The starting design is a 94-residue minibinder directed against the NKG2-A/NKG2-B type II integral membrane protein-like protein of Echinops telfairi. The target sequence may represent a single domain.

Target: MEDWVSYSNHCYYISTEKKNWPESQMACASKKSNLLVIENDEEMNFINSISSLSWIGLNRKSTSHDWFWINGSVFQTNKRLLKKTNHNCGMLYSNALHPDDCENSKTYICKCKL

Starting design: SNSSNLNEPYPAEEVLKILKDALRKVKRIEEPGADDVIEVLKVVIRHTEEEGGATKKDLRGWLRDLERKERIAPPEVRRVLRELIRRIRELIRQ

The two are predicted to dock like this:
Amino acid sequence: MEDWVSYSNHCYYISTEKKNWPESQMACASKKSNLLVIENDEEMNFINSISSLSWIGLNRKSTSHDWFWINGSVFQTNKRLLKKTNHNCGMLYSNALHPDDCENSKTYICKCKL
Amino acid sequence: SNSSNLNEPYPAEEVLKILKDALRKVKRIEEPGADDVIEVLKVVIRHTEEEGGATKKDLRGWLRDLERKERIAPPEVRRVLRELIRRIRELIRQ
């Protein structure tokens, strides 16, 4: 039985297995869900309380492109997204969103509506 | 002296010394969980370098995760985590 946590009309799956970013997106899809799109600070605080370093639903096509959430929303530039060249997929750790190499394996977070 | 400067960064030099010392030690450990700690340390070192420091909010958030990892770690990884946690807590108390 997979361990999902319910919060505010959504369910979240925090993986224990590690996958690269594309594999993580597919794994969430196979669970009828999506990689986490963070909608607001309340959700951010909740997720930070139950997770460690994990892939989320944030990426860009290349270093010359804007960051987008996988639901199509433009990521608002802010001080929480640390810059690193050549890294095009987003991960969450604690209070910050970090670019990393999409081929690195890490745990991932899926989100679905209840 | 007692200000609510949760967003004022601690100097990168102090934070990085603590983090890099821990990274050096954990890289020599062959126990389960060492790789996870290495990954976290690389991320927070990069954060500290790019920001020129780390805020109290950053440090407290890192502590939450490190303390969780320490509780389930095997002996050698646990030893490194305990020292790292102690040094971060000491930094926060300044």
């Amino acid at each position: 039985m997979e361990d999902w946590v319910s919060y505010s009309n959504h369910c979240y799956y925090i993986s224990t297995e590690k996958k690269n970013w594309p594999e993580s997106q597919m794994a969430c899809a196979s669970k009828k869900s999506n990689l986490l799109v963070i909608e607001n600070d309340e959700e951010m605080n909740f997720i930070n309380s139950i997770s460690s370093l994990s892939w989320i639903g944030l990426n860009r096509k290349s270093t010359s492109h804007d960051w987008f959430w996988i639901n199509g929303s433009v990521f608002q530039t802010n001080k929480r997204l640390l810059k690193k060249t050549n890294h095009n997929c987003g991960m969450l750790y604690s209070n910050a969103l970090h670019p990393d190499d999409c081929e690195n394996s890490k745990t991932y977070i899926c989100k679905c509506k209840l | 002296s007692n200000s609510s400067n949760l967003n004022e960064p601690y100097p990168a030099e102090e934070v990085l010394k603590i983090l890099k010392d821990a990274l050096r030690k954990v890289k020599r450990i062959e126990e389960p969980g060492a790789d996870d700690v290495i990954e976290v340390l690389k991320v927070v070192i990069r954060h500290t370098e790019e920001e020129g420091g780390a805020t109290k909010k950053d440090l407290r958030g890192w502590l939450r995760d490190l303390e969780r990892k320490e509780r389930i770690a095997p002996p050698e990884v646990r030893r490194v985590l305990r020292e790292l946690i102690r040094r971060i807590r000491e930094l926060i108390r300044q």

All structures and effects on binding described here come from calculation, not measurement.

The binder meets the target through helices 3 and 4. On helix 3, D36 and E39 form salt bridges with target K18 and K106, respectively. Binder V40 and V44 rest against target Y93, and V43 lies on target L53, M91 and H98. Farther along, R46, H47, E50 and E51 reach the target segment from L82 to K84. On helix 4, W62 and D65 also contact target Y93, while K57 meets target N95. Binder R64, D65, R68 and K69 make hydrogen bonds along the target stretch from N48 to S52.

Each round makes substitutions in the reference, the best binder so far, and is compared with it. The starting design is the first reference.

## Round 1: D36N/V43R

D36N/V43R is predicted to bind much more weakly. In the reference, D36 pairs with target K18, and V43 fits against target L53, M91 and H98. The variant cannot be placed reliably, so its contacts are unknown. Losing a salt bridge and forcing a long, charged side chain into a largely nonpolar patch are both plausible costs.

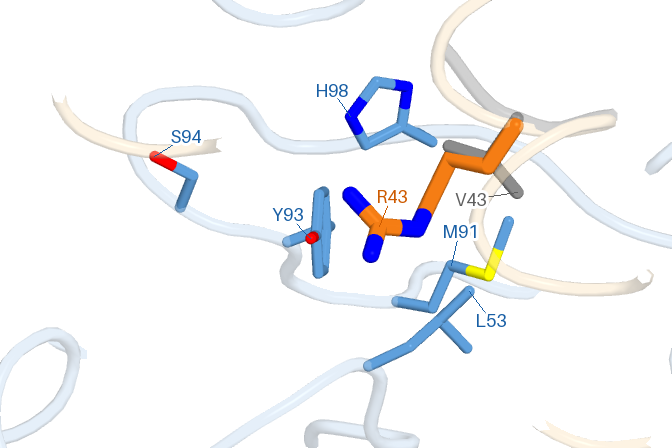
V43R laid onto the reference pose, with the old side chain in gray, the new one in orange and target L53, M91, Y93, S94 and H98 in blue. Only one of the repeated predictions is pictured each time, with dashes for its possible hydrogen bonds; some don't hold up in repeat predictions, and the text doesn't count them.

## Round 2: G61L/W62H

With G61L/W62H, predicted affinity decreases. G61 only grazes target S94 and N95, whereas leucine packs against them. H62 stays on target Y93 and adds a hydrogen bond to it. Elsewhere, V40 gains contact with target L53, and K57 loses its packing against target N95. The added contacts may not make up for a smaller, more polar ring at position 62, but the two effects are not separated.

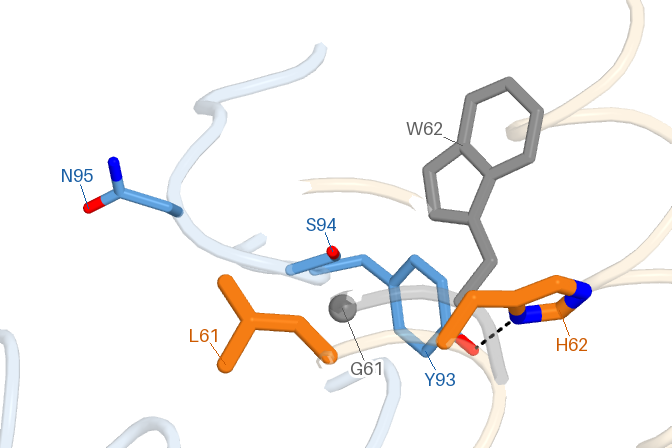
G61L and W62H beside target Y93, S94 and N95.

## Round 3: E39M/R64Y

E39M/R64Y is disfavored by the calculation. Methionine keeps the contact of position 39 with target L53 and avoids the like charge of target D100, but gives up the salt bridge to target K106. Y64 only skims the surface, without arginine's hydrogen bonds to the backbone of target N48 and S51. Binder E51 and K57 also lose packing. The missing polar interactions probably contribute to the decline.

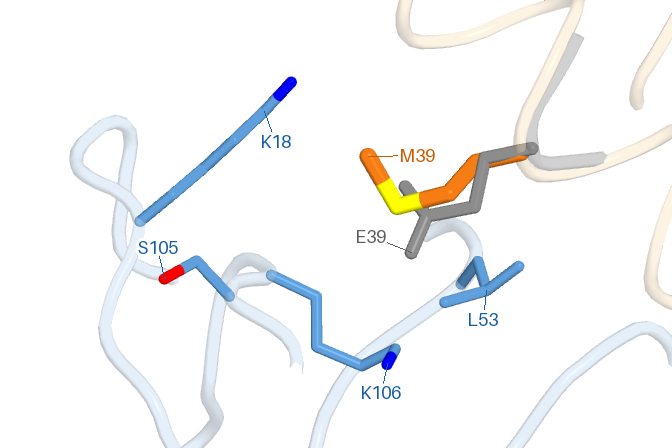
E39M with target K18, L53, S105 and K106.

## Round 4: D65L/R68E

For D65L/R68E, predicted affinity decreases sharply, and no dependable binding mode emerges. In the reference, D65 hydrogen-bonds to target S52 and Y93, and R68 to the backbone of target S51. Leucine cannot accept hydrogen bonds through its side chain, and glutamate cannot replace arginine as a donor, so either change could undermine this polar region.

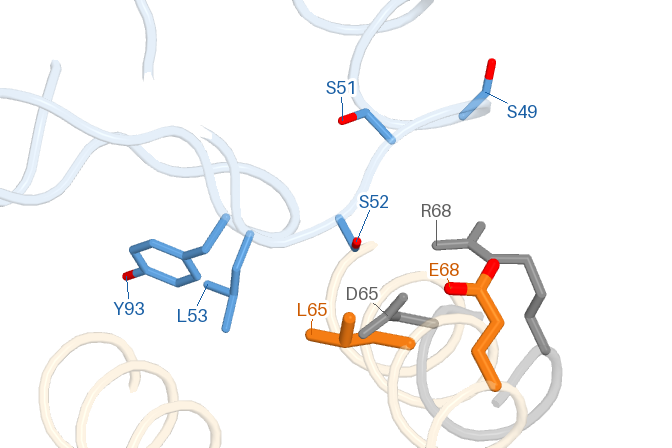
D65L and R68E near target S49, S51, S52, L53 and Y93.

## Round 5: K57H/R68E

K57H/R68E leaves predicted affinity about the same, and the reference is kept. H57 hydrogen-bonds to target N95 without lysine's packing, and E68 makes no lasting contact. Meanwhile, D58 gains a salt bridge with target R80, and V43 reaches target Y93. Because R68E is tolerated here, D65L is the likelier cause of the loss in round 4.

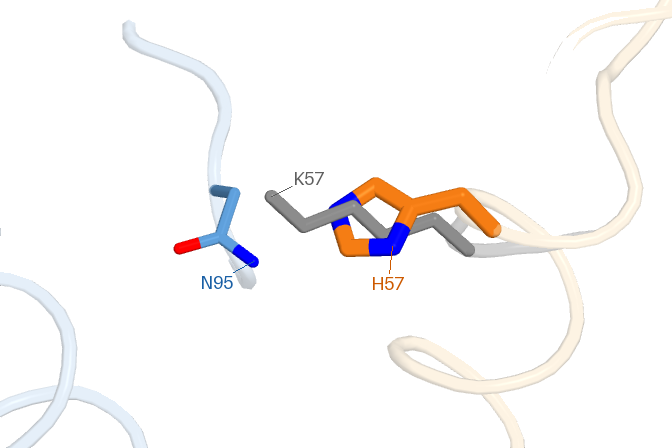
K57H next to target N95.

## Round 6: R46V/K69V

The R46V/K69V variant is predicted to bind more weakly. R46 lies against target K84, despite their like charges, and hydrogen-bonds to the backbone of target P99. K69 bonds to target S52. Neither valine holds a contact, presumably being too short. V43 gains packing on target Y93, but W62 loses it, and K57 no longer rests against target N95.

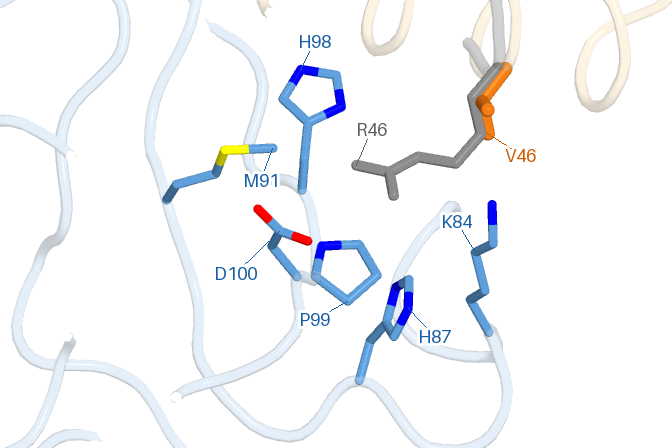
R46V with target K84, H87, M91, H98, P99 and D100.

## Round 7: R68A

R68A is neither favored nor disfavored by the calculation and is not carried forward. Alanine gives up the hydrogen bond to the backbone of target S51, and R46 loses its bond to target P99. These bonds appear to add little in this design, perhaps because water can replace them.

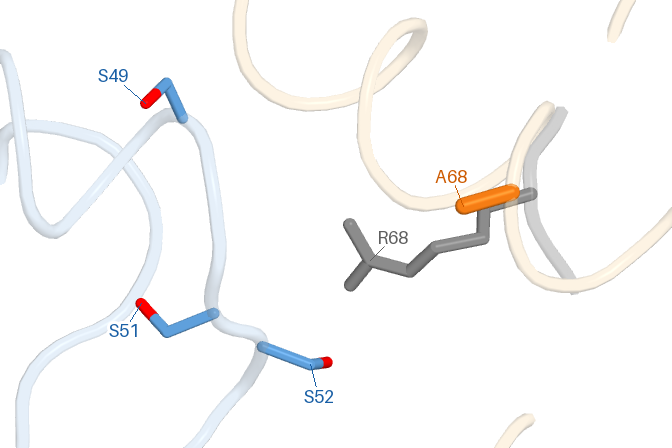
R68A beside target S49, S51 and S52.

## Round 8: E39Y/V40L

E39Y/V40L is strongly disfavored by the calculation, which finds no reliable arrangement of the complex. Tyrosine removes the charge that pairs E39 with target K106, and leucine enlarges a side chain already touching target Y93. Extra bulk at adjacent positions may keep helix 3 from seating, although neither substitution is isolated.

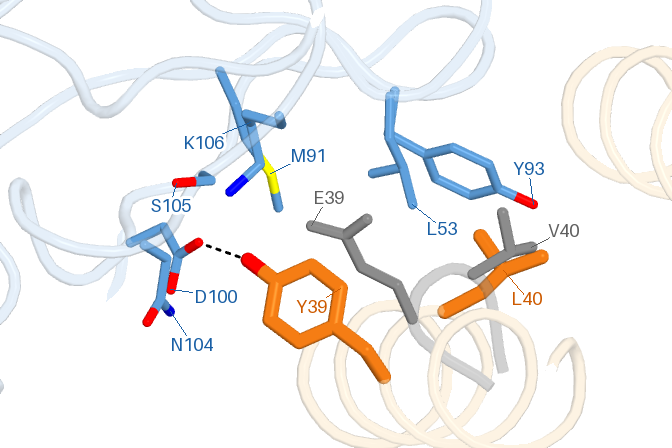
E39Y and V40L among target L53, M91, Y93, D100 and K106.

## Round 9: V40M/W62V

V40M/W62V brings a large decrease in predicted affinity. Both original residues lie against target Y93, one from each helix. The variant's placement is uncertain, but lengthening one side chain while removing the other's aromatic ring probably spoils the fit around that tyrosine, even though both replacements are hydrophobic.

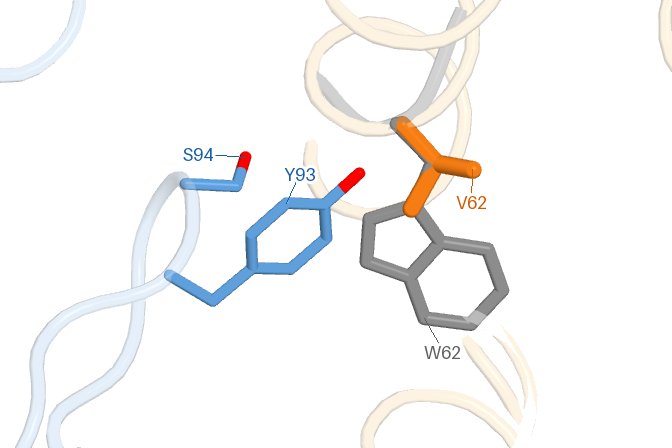
W62V laid onto the reference pose, with target Y93 and S94.

## Round 10: D65P

D65P is predicted to bind far more weakly, and the model settles on no trustworthy orientation. Proline removes the carboxylate that bonds to target S52 and Y93. It also lacks the backbone amide hydrogen needed within a helix, so distortion of helix 4 may add to the loss.

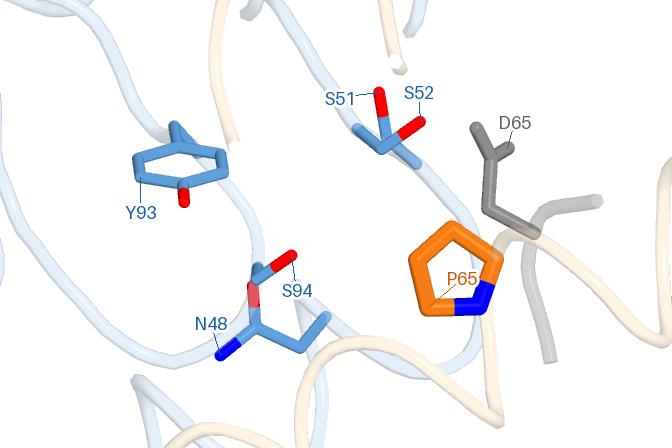
D65P with target N48, S51, S52, Y93 and S94.

## Round 11: D36W/R64Y

With D36W/R64Y, predicted affinity decreases steeply. W36 trades the salt bridge to target K18 for a hydrogen bond to target S52 and packing on target L53. Y64 keeps none of arginine's contacts. V40 and G61 gain contacts with target L53 and S94, respectively, while K57 loses its packing and K69 its hydrogen bond. The lost interactions seem to outweigh the new ones, though the contacts do not fully explain so large a drop.

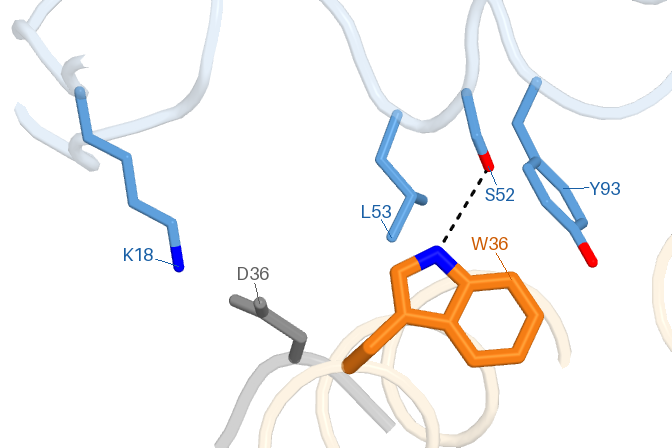
D36W near target K18, S52, L53 and Y93.

## Round 12: D65E

D65E is heavily disfavored by the calculation, leaving no credible model of the complex. Glutamate keeps the charge and adds only one methylene group. Together with the leucine and proline variants, this suggests that target S52 and Y93 call for a hydrogen-bond acceptor at the particular reach of aspartate.

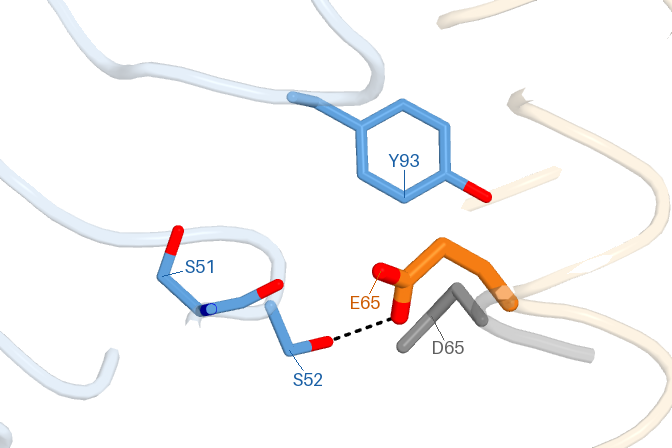
D65E beside target S51, S52 and Y93.

## Round 13: R68S

After R68S, predicted affinity is essentially unchanged, and the reference stays. Serine does not maintain the hydrogen bond to the backbone of target S51. As with alanine and glutamate, the starting design seems to manage without it.

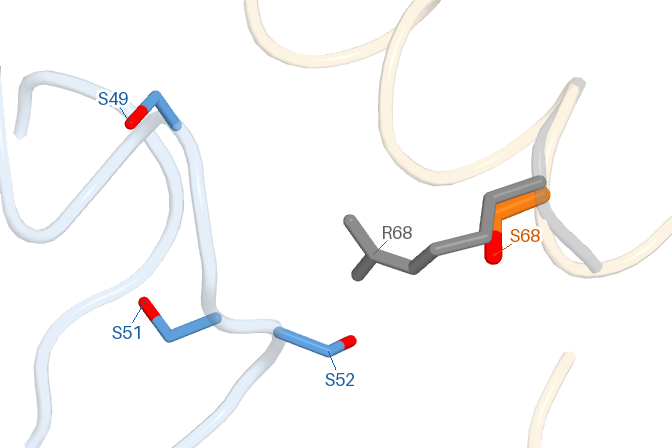
R68S with target S49, S51 and S52.

## Round 14: V40E/G61L

V40E/G61L is predicted to bind much more weakly and cannot be positioned with confidence. Glutamate puts a charge where valine lies against target Y93, and leucine adds bulk near target S94 and N95. G61L still allows a defined complex in round 2, so the cost of burying a carboxylate at position 40 is the more likely explanation.

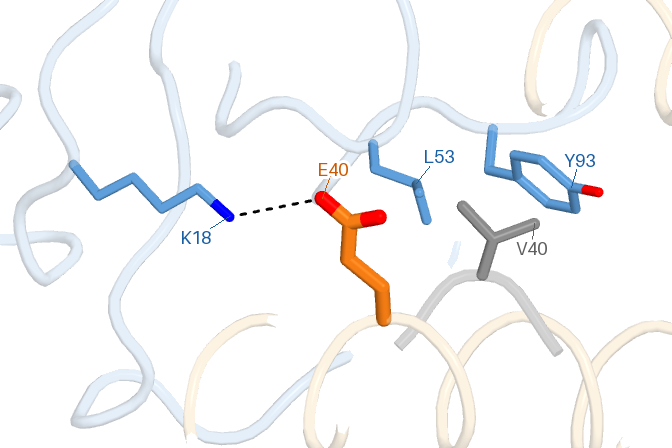
V40E near target K18, L53 and Y93.

## Round 15: E50M/R64Q

E50M/R64Q is predicted to bind more tightly and becomes the reference. On helix 3, E50 touches target K83 and bonds to its backbone, whereas M50 lies against target R80, L81 and K84. Flexible, nonpolar methionine plausibly suits the leucine and the aliphatic stems of the basic residues. Q64 makes a hydrogen bond to target N48 in place of arginine's broader contacts, and E51 leaves target L82. The gain cannot be assigned to either substitution alone.

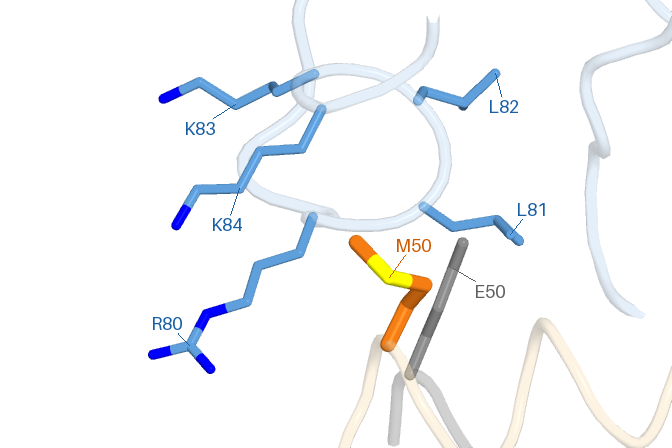
E50M with target R80, L81, L82, K83 and K84.

## Round 16: E39K/R68S

Adding E39K/R68S greatly decreases predicted affinity, and the binding mode becomes uncertain. Lysine places a positive charge where E39 pairs with target K106. The tolerance of R68S in round 13 points to this reversal as the main cause. However, R68 now bonds to the backbone of target N48, S49 and S51, so its removal may cost more than before.

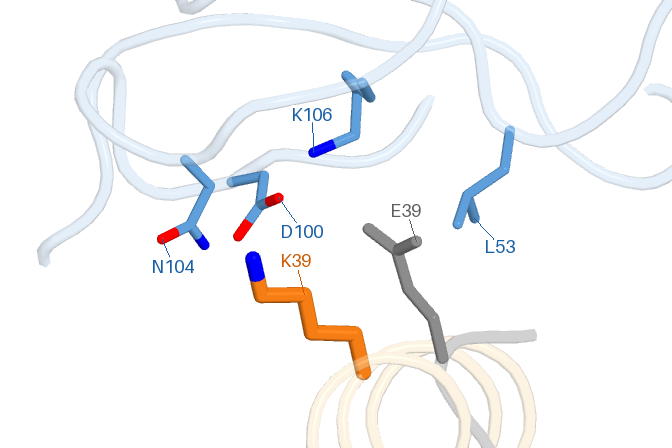
E39K among target L53, D100, N104 and K106.

## Round 17: D58Y

With D58Y, predicted affinity increases, and the substitution is carried forward. On helix 4, D58 scarcely reaches target S94. Tyrosine spreads over target S94, A96 and H98, hydrogen-bonds to that histidine, and bonds to the serine through its backbone. Nearby, G61 and W62 gain hydrogen bonds to target N48 and Y93, respectively, Q64 meets target S49, and E39 is no longer close to target D100. The ring appears to fill space that aspartate leaves unused.

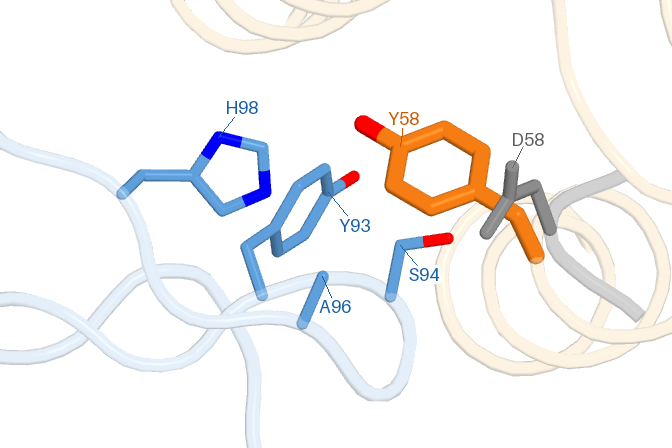
D58Y beside target Y93, S94, A96 and H98.

## Round 18: H47F/W62F

H47F/W62F is favored by the calculation and becomes the reference. F47 keeps histidine's contacts with target L81 and H98 and extends to target A96. F62 retains the packing on target Y93 and the backbone hydrogen bond to target S94, but lacks tryptophan's hydrogen bond to the tyrosine. G61 loses its bond to target N48, and E39 again sits near target D100. Better nonpolar packing may outweigh these losses, though the contribution of each phenylalanine is unresolved.

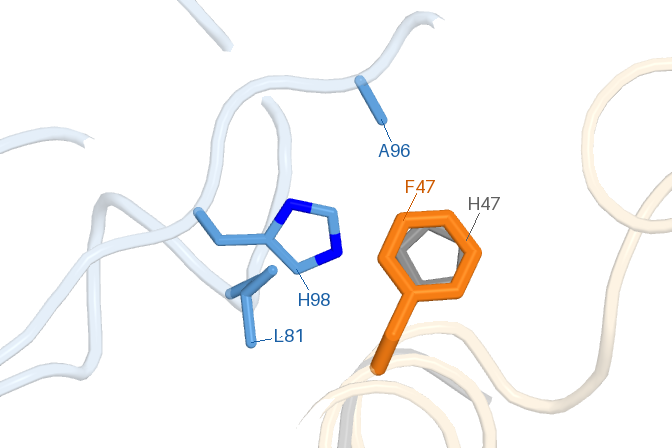
H47F with target L81, A96 and H98.

## Final design

The best design overall carries H47F/E50M/D58Y/W62F/R64Q. It is predicted to bind much more tightly than the starting design, with a confidently modelled interface.

Final design: SNSSNLNEPYPAEEVLKILKDALRKVKRIEEPGADDVIEVLKVVIRFTEMEGGATKKYLRGFLQDLERKERIAPPEVRRVLRELIRRIRELIRQ

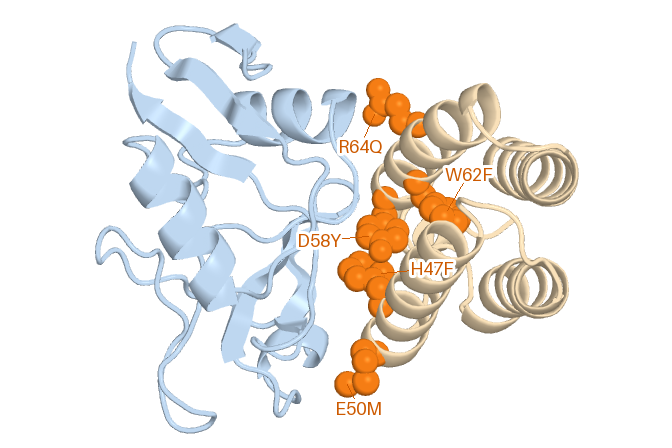
The whole final complex, with the target in pale blue, the binder in pale orange and the side chains that differ from the start as orange spheres.

## What the predictions favor

The predictions favor a close nonpolar fit around target Y93 and L53, supplied by binder valines at 40, 43 and 44 and an aromatic ring at 62. Beside this core, aspartate at 65 bonds to target S52 and Y93, and even glutamate is a poor replacement. Acidic residues at 36 and 39 complement target K18 and K106. Every variant that replaces one is disfavored, although each also carries a second change.

The predicted gains accompany fuller coverage of target L81, A96 and H98. Tyrosine at 58 is the one individually demonstrated improvement in the calculation. Methionine at 50 is favored together with glutamine at 64, and phenylalanine at 47 together with phenylalanine at 62. Long polar side chains at 46 and 69 and a hydrogen-bonding one at 64 appear worth keeping, whereas position 68 is permissive, at least in the starting design.

The calculations argue against charge or extra bulk at 40 and 43, a positive charge at 39, valine or histidine at 62, tyrosine at 64 and replacement of aspartate at 65. Apart from position 65, these cautions are inferred from paired substitutions.